The binder covers a largely helical surface of H-NS/StpA-binding protein 2 from Edwardsiella, where oily and aromatic side chains lie among charged ones. It is an antibody Fv, with residues numbered sequentially along each chain.

Target: MSTIEFLHKFRKVNNSESLEKLFDHLNYSLHDEKEIINMYRAADHRRAELVSGGQLFDLGCVPKEIWHYVV

Starting design: VH: DVKLQESGGGLVQPGGSLKLSCAASGFTFSSYWMSWVRQTPEKRLEWVAYIRSGTGNAYYPDTVKGRFTISRDNAKNTLYLQMNSLKEDTAMYYCARSGLNFLLHFTLDVWGAGTTVTVSS VL: DIQMTQSPSSLSASLGGKVTITCKASQDIEKLLAWYQHKPGKGPRLLIHYANLLQPGIPSRFSGSGSGRDYSFSISNLEPEDIATYYCLQYNDGRTFGGGTKLEIK

This is the structural model for those sequences.
Amino acid sequence: MSTIEFLHKFRKVNNSESLEKLFDHLNYSLHDEKEIINMYRAADHRRAELVSGGQLFDLGCVPKEIWHYVV
Amino acid sequence: DVKLQESGGGLVQPGGSLKLSCAASGFTFSSYWMSWVRQTPEKRLEWVAYIRSGTGNAYYPDTVKGRFTISRDNAKNTLYLQMNSLKEDTAMYYCARSGLNFLLHFTLDVWGAGTTVTVSS
Amino acid sequence: DIQMTQSPSSLSASLGGKVTITCKASQDIEKLLAWYQHKPGKGPRLLIHYANLLQPGIPSRFSGSGSGRDYSFSISNLEPEDIATYYCLQYNDGRTFGGGTKLEIK
Repeated sequence: MSTIEFLHKFRKVNNSESLEKLFDHLNYSLHDEKEIINMYRAADHRRAELVSGGQLFDLGCVPKEIWHYVV
Repeated sequence: DVKLQESGGGLVQPGGSLKLSCAASGFTFSSYWMSWVRQTPEKRLEWVAYIRSGTGNAYYPDTVKGRFTISRDNAKNTLYLQMNSLKEDTAMYYCARSGLNFLLHFTLDVWGAGTTVTVSS
Repeated sequence: DIQMTQSPSSLSASLGGKVTITCKASQDIEKLLAWYQHKPGKGPRLLIHYANLLQPGIPSRFSGSGSGRDYSFSISNLEPEDIATYYCLQYNDGRTFGGGTKLEIK
């Protein structure tokens, strides 16, 4: 599963609590290195979207300053 | 302060074995992905192994797969590298920690000073 | 596997000057690129991640840029402490370091 495919899964939830629940599930269920890396990147991207009031960004297009608010 | 200290390097014959250790302090060791990286005599940096937090799954490049084993003891805050069937493995070996902050998960934000492994007849 | 071509392999520059180092990936690495400083007897020091994000405590005279396959790292106002070897690292798929750039100051 690619980064964009994981991002689409994460975009089905709209708050941080639901996002982290889905992330925790995937973090324990995935074993393939490439899929884990893709999933982590998608989760960080969605975290950035949620701290921006839910604004959607294309992959690689999150403004630099937004990353200061992602925890 | 966050600190990583490698040990166990030395001179070993081809085909031999060696086990490296890395003592960690100043952070919650069990929460971090940990890595071994080596610098060859040609000054190239090569990722050798890493082990994730939680599940403890380990990952290796083809150059060392089957010969090297990364492991961790979270109760002792210690990372290990078991190296078997040594051949063209002479290098400075560094212990390194992956960051937990956004986009740092697969970079290495803290490194030790290294321990030298020499494979020689 | 992703190959990283770092250029130049060595360079010499004057104090107070500016240098630029480049890394080219064999494929799009989506800005998942870091820059390290390495001095003898010490472990590498992370300077920049995600192509252009400075680590806390790193002086603003260090900078990074790039996207896709092409990335640059610059040091302005060179100081004697900047004598080191610099490496890029891609972390988009596996991990591949560039070949390194040895910086000397004249």

Every structure, gain, loss and tie here is computed rather than measured. Each mutant is built from and compared with the reference, the best design so far.

## Light-chain 53

Problem: Light-chain L53, in CDR-L2, rests against target K64. Is swapping L to F at position 53 a gain or a loss for binding?

Solution: A predicted gain, making this the reference. F53 keeps K64 and also reaches target W67, probably because a broad ring covers more of this patch than leucine can.

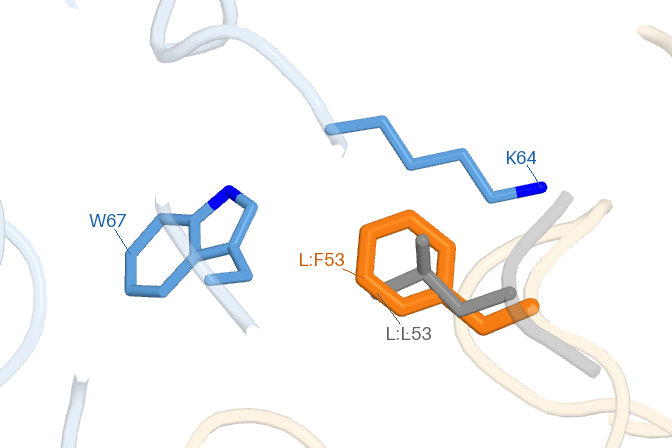
Light-chain L to F at position 53 beside target K64 and W67, with the old side chain gray, the new one orange and target residues blue. The close-ups each come from a single predicted structure, whose polar contacts are dashed; some don't hold up in repeat predictions, and the text doesn't count them.

## Heavy-chain 59, light-chain 53

Problem: Heavy-chain Y59, in CDR-H2, hydrogen-bonds to the backbone of target H31 and lies against E33. Light-chain F53 covers target K64 and W67. Would swapping Y to I at position 59 and F to P at position 53 hurt the binder's grip?

Solution: Yes, predicted binding weakens sharply. The complex cannot be modelled reliably, so new contacts are unknown. Two contacting rings go at once, and proline may distort its loop.

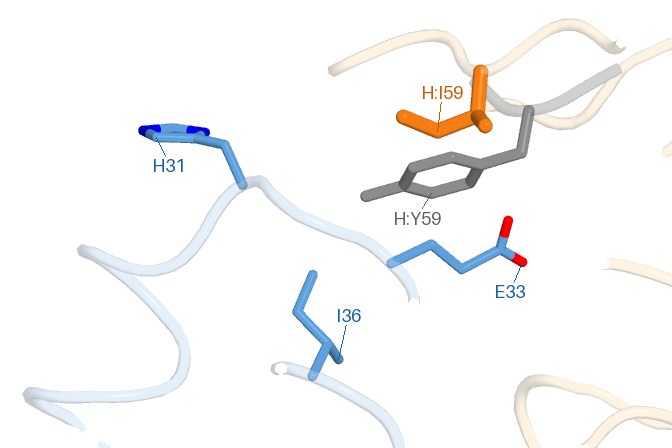
Heavy-chain Y to I at position 59, with target H31, E33 and I36.

## Light-chain 53, 92 and 94

Problem: Light-chain F53 touches target K64 and W67. In CDR-L3, N92 hydrogen-bonds to target R41, while G94 has no stable partner. Predict the consequence of F to W at position 53, N to W at position 92 and G to N at position 94.

Solution: Weaker modelled engagement. W53 trades target K64 for H68 while keeping W67, W92 leans on R41 and bonds to it through its backbone, and N94 grazes E33. The added bulk may fit poorly, but no swap is isolated.

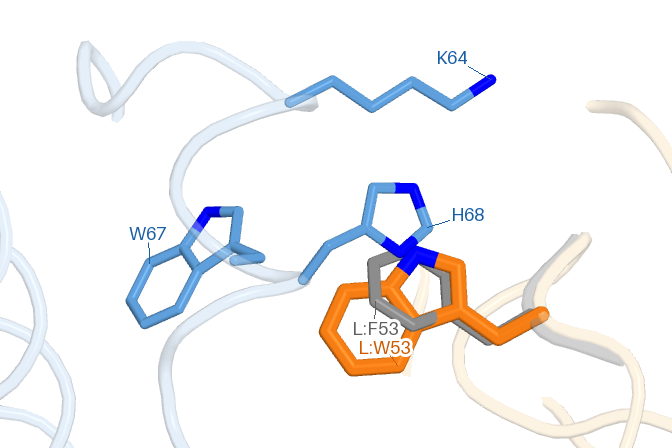
Light-chain F to W at position 53, with target K64, W67 and H68 and the old binder overlaid on the new pose.

## Heavy-chain 101

Problem: Heavy-chain N101, in CDR-H3, makes no lasting target contact. What happens to binding with N to G at position 101?

Solution: It is predicted to fall. Glycine has no steady partner either, but contacts shift elsewhere: some form, while heavy-chain W33 leaves target I36 and light-chain N52 loses its bond to K64. Glycine's flexibility may unsettle the loop.

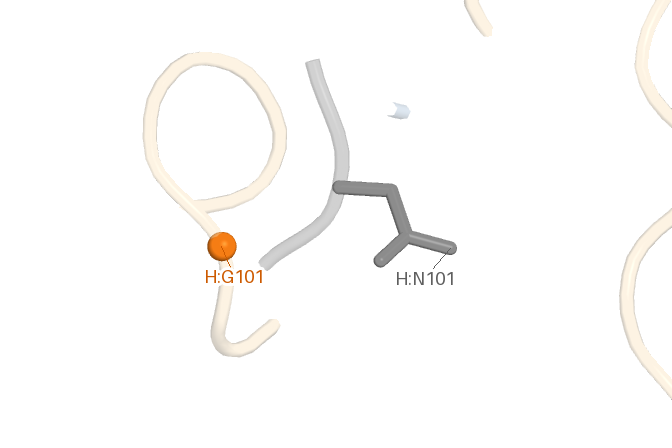
Heavy-chain N to G at position 101, with no target residue near enough to draw.

## Heavy-chain 57, 59 and 102

Problem: Heavy-chain N57 brushes target H31, Y59 holds H31 and E33, and F102 sits on D44 and W67. Do N to V at position 57, Y to V at position 59 and F to V at position 102 compromise recognition?

Solution: Yes, in the prediction. V57 still brushes target H31, and V102 keeps D44 and W67 while adding V70. V59, however, loses the hydrogen bond and only skims E33, and heavy-chain R52 drops a bond to target N27. A weakened CDR-H2 is a plausible cause.

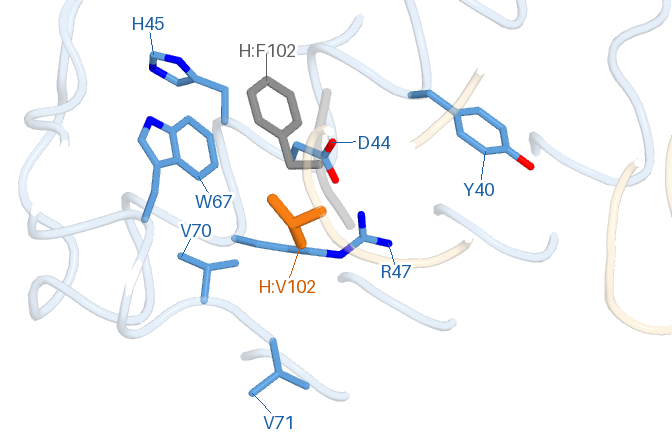
Heavy-chain F to V at position 102, with target residues including D44, W67 and V70.

## Heavy-chain 57, light-chain 92 and 93

Problem: Heavy-chain N57 grazes target H31, light-chain N92 bonds to target R41, and light-chain D93 just reaches target K34. Are N to D at position 57, N to D at position 92 and D to Y at position 93 together a gain or a loss?

Solution: A computed gain, and all three enter the reference. D57 hydrogen-bonds to target H31, D92 forms a salt bridge with R41, and Y93 lies across K34, I37 and N38, bonding to N38. Matched charge and broader coverage could both contribute.

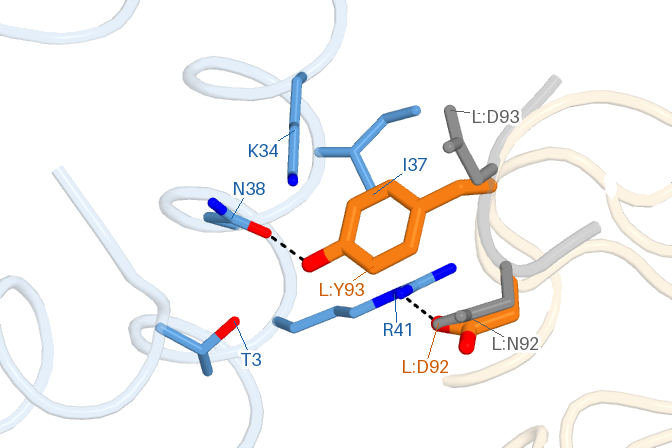
Light-chain D to Y at position 93 and N to D at position 92, with target K34, I37, N38 and R41.

## Light-chain 52

Problem: Light-chain N52 bonds to target K64 through its own backbone. Would N to D at position 52 hurt the grip?

Solution: No, predicted binding holds about steady, and the reference stays. D52 keeps that bond and adds a salt bridge with K64. The cost of pulling both charges from water may cancel the benefit.

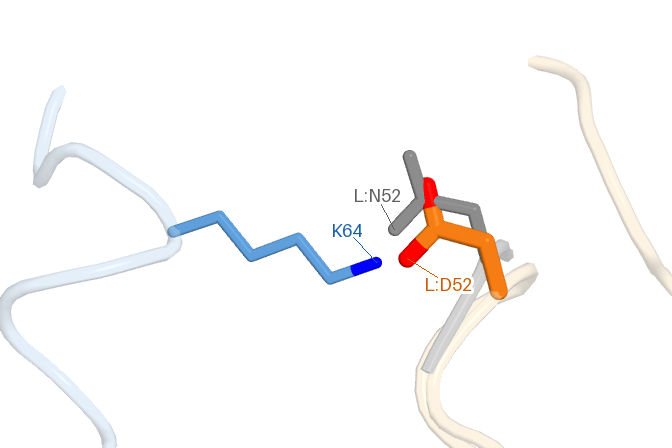
Light-chain N to D at position 52, beside target K64.

## Heavy-chain 98 and 105, light-chain 52

Problem: Heavy-chain S98 has no stable target contact, H105 touches target Y40 and bonds to D44, and light-chain N52 bonds to target K64. Predict the effect of S to N at position 98, H to K at position 105 and N to D at position 52.

Solution: Stronger predicted engagement, so all three are kept. N98 still lacks a partner, K105 moves to target V71, and D52 only grazes K64. Heavy-chain N101 gains target F23 and R47, while heavy-chain F102 and L103 leave W67. A resettled CDR-H3 may explain more than the swapped residues' own contacts do.

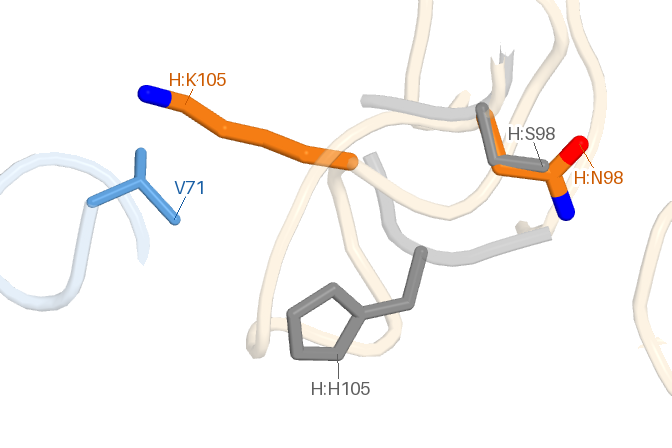
Heavy-chain H to K at position 105 and S to N at position 98, with target V71 and the old binder overlaid on the new pose.

## Heavy-chain 52 and 102, light-chain 94

Problem: Heavy-chain R52 bonds to target N27 and the backbones of N27 and L30, and touches I36. Heavy-chain F102 now covers target R47, V70 and V71, and light-chain G94 skims target E33. What happens with R to L at position 52, F to N at position 102 and G to V at position 94?

Solution: Modelled binding drops steeply. L52 merely brushes target I36, N102 shifts to R41, D44 and W67, and V94 makes only glancing contacts. Leucine cannot replace arginine's hydrogen bonds, which is probably part of the cost.

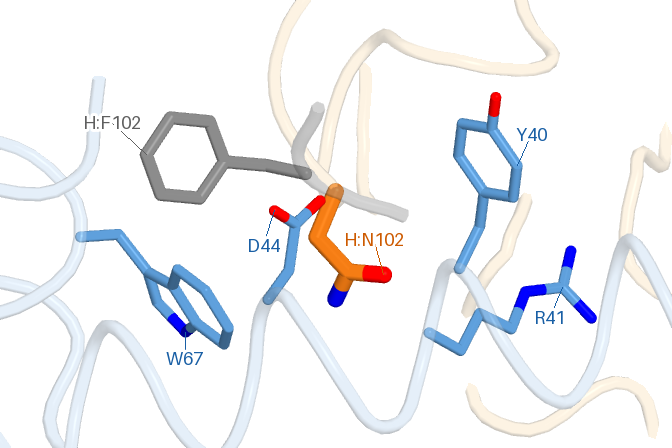
Heavy-chain F to N at position 102, with target Y40, R41, D44 and W67 and the old binder overlaid on the new pose.

## Heavy-chain 102

Problem: Heavy-chain F102 rests on target R47, V70 and V71. Does F to N at position 102 alone compromise recognition?

Solution: Yes, predicted recognition suffers, though less than in the previous mutant. N102 hydrogen-bonds to target D44, R47 and the V70 backbone. Those bonds apparently cannot repay the lost hydrophobic packing on the valines.

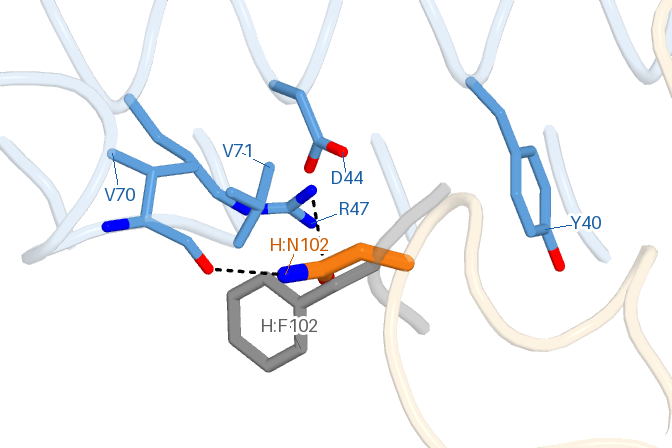
Heavy-chain F to N at position 102, with target D44, R47, V70 and V71.

## Heavy-chain 59, 101 and 104

Problem: Heavy-chain Y59 holds target H31 and E33, N101 meets F23 and R47, and L104 touches D44 and W67. Are Y to R at position 59, N to Y at position 101 and L to H at position 104 a gain or a loss?

Solution: A large predicted loss. R59 keeps the bond to target H31 but no longer lies against E33. Neither Y101 nor H104 holds a steady contact, suggesting that CDR-H3 has partly come unseated.

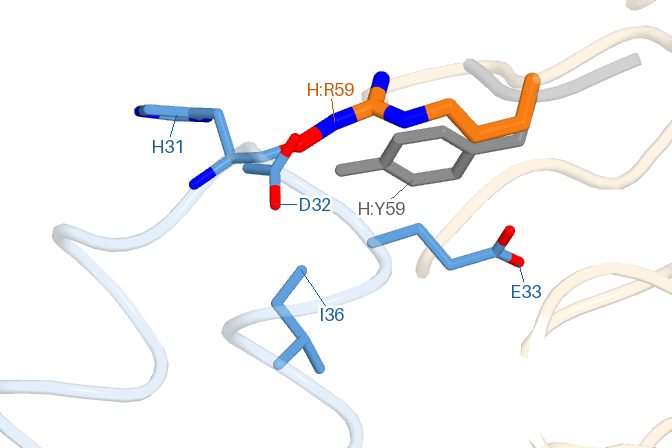
Heavy-chain Y to R at position 59, with target H31, D32, E33 and I36.

## Heavy-chain 104, light-chain 30

Problem: Heavy-chain L104 touches target D44 and W67, with a backbone bond to D44. Light-chain E30, in CDR-L1, forms a salt bridge with target R41. Would L to W at position 104 and E to W at position 30 hurt the grip?

Solution: No, the computed grip improves, and both join the reference. W104 keeps the bond to target D44, packs against W67 and V70, and bonds to the V70 backbone. W30 spreads over target R41, L59 and G60. The large rings together seem to outweigh the lost salt bridge.

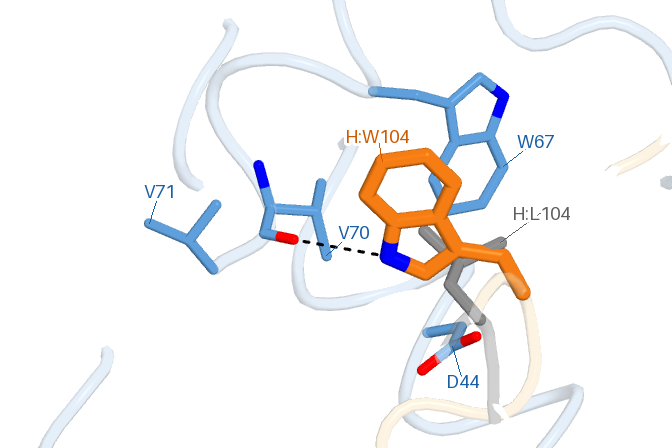
Heavy-chain L to W at position 104, with target D44, W67, V70 and V71.

## Heavy-chain 102, light-chain 93

Problem: Heavy-chain F102 covers target R47, V70 and V71, and light-chain Y93 spans target K34, I37 and N38. Predict the consequence of F to Y at position 102 and Y to D at position 93.

Solution: Much weaker engagement is expected. Y102 leaves the valines for target F23 and D44, keeping R47, and heavy-chain W104 loses V70. D93 makes only a salt bridge with target K34. Lost packing at both sites is the likely reason.

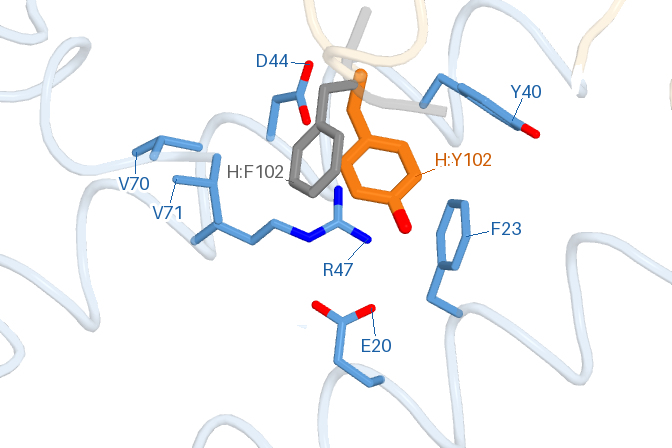
Heavy-chain F to Y at position 102, with target F23, D44, R47, V70 and V71.

## Heavy-chain 105, light-chain 50

Problem: Heavy-chain K105 lightly touches target V70 and V71, and light-chain Y50 rests on target W67. What happens with K to R at position 105 and Y to N at position 50?

Solution: Predicted binding falls a long way. R105 meets target Y40 and pairs with D44, but sits near the like-charged R47. N50 loses W67, and heavy-chain N101 leaves target F23 and R47. Repulsion, the missing ring or both may be responsible.

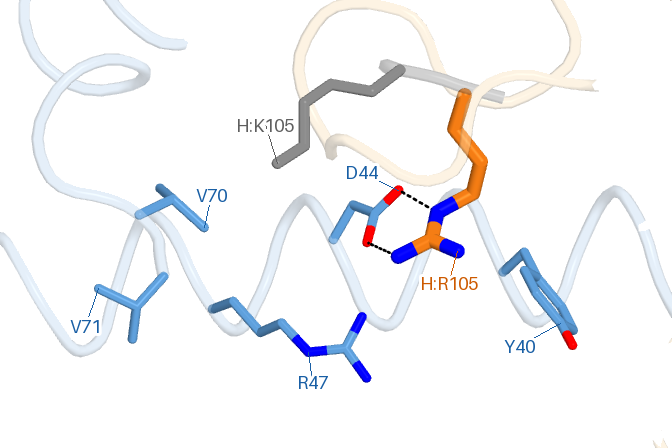
Heavy-chain K to R at position 105, with target Y40, D44, R47, V70 and V71.

## Light-chain 32, 50 and 93

Problem: Light-chain L32 grazes target R41, Y50 touches W67, and Y93 spans K34, I37 and N38. Do L to I at position 32, Y to F at position 50 and Y to R at position 93 compromise recognition?

Solution: Yes, modelled recognition declines. F50 keeps target W67, but I32 and R93 find no steady partner. Losing Y93's footprint is the likeliest cause, and arginine may be unwelcome near target K34 and R41.

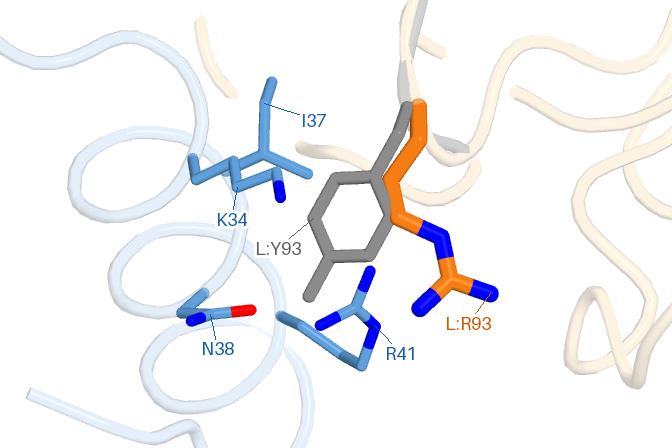
Light-chain Y to R at position 93, with target K34, I37, N38 and R41.

## What this target wants

The best design is the mutant that added heavy-chain W104 and light-chain W30, and it is predicted to bind far better than the start. It also carries heavy-chain D57, N98 and K105, and light-chain D52, F53, D92 and Y93.

Final design: VH: DVKLQESGGGLVQPGGSLKLSCAASGFTFSSYWMSWVRQTPEKRLEWVAYIRSGTGDAYYPDTVKGRFTISRDNAKNTLYLQMNSLKEDTAMYYCARNGLNFLWKFTLDVWGAGTTVTVSS VL: DIQMTQSPSSLSASLGGKVTITCKASQDIWKLLAWYQHKPGKGPRLLIHYADFLQPGIPSRFSGSGSGRDYSFSISNLEPEDIATYYCLQYDYGRTFGGGTKLEIK

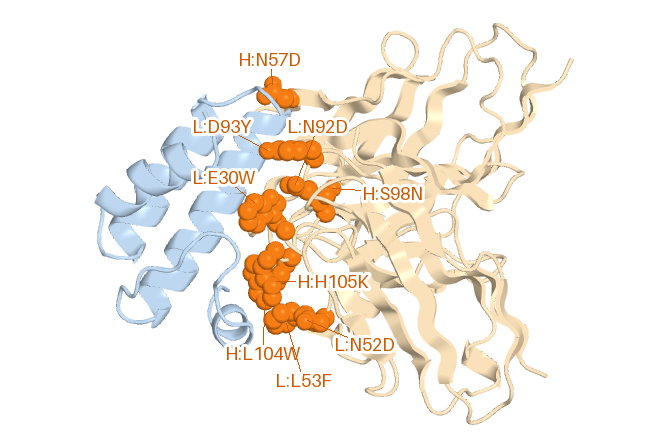
The final complex, with the target pale blue, the binder pale orange and changed side chains as orange spheres.

The predictions favor aromatic coverage: heavy-chain F102 and W104 around target V70, light-chain Y50 and F53 on W67, light-chain Y93 across K34, I37 and N38, and light-chain W30 over R41, L59 and G60. Heavy-chain W33, L103 and F106 pack around target Y40.

They also favor keeping the hydrogen bonds from heavy-chain Y50, R52, D57 and Y59 to the target's N27 to E33 stretch, along with heavy-chain N101 and an acidic light-chain 92 facing target R41. Since most swaps came in groups, these individual preferences are largely inferred.

The modelled results argue against trading packed rings for small polar or charged side chains, putting glycine at heavy-chain 101, or placing arginine beside the target's positive residues. An extra salt bridge or hydrogen bond alone is no guarantee of better predicted binding.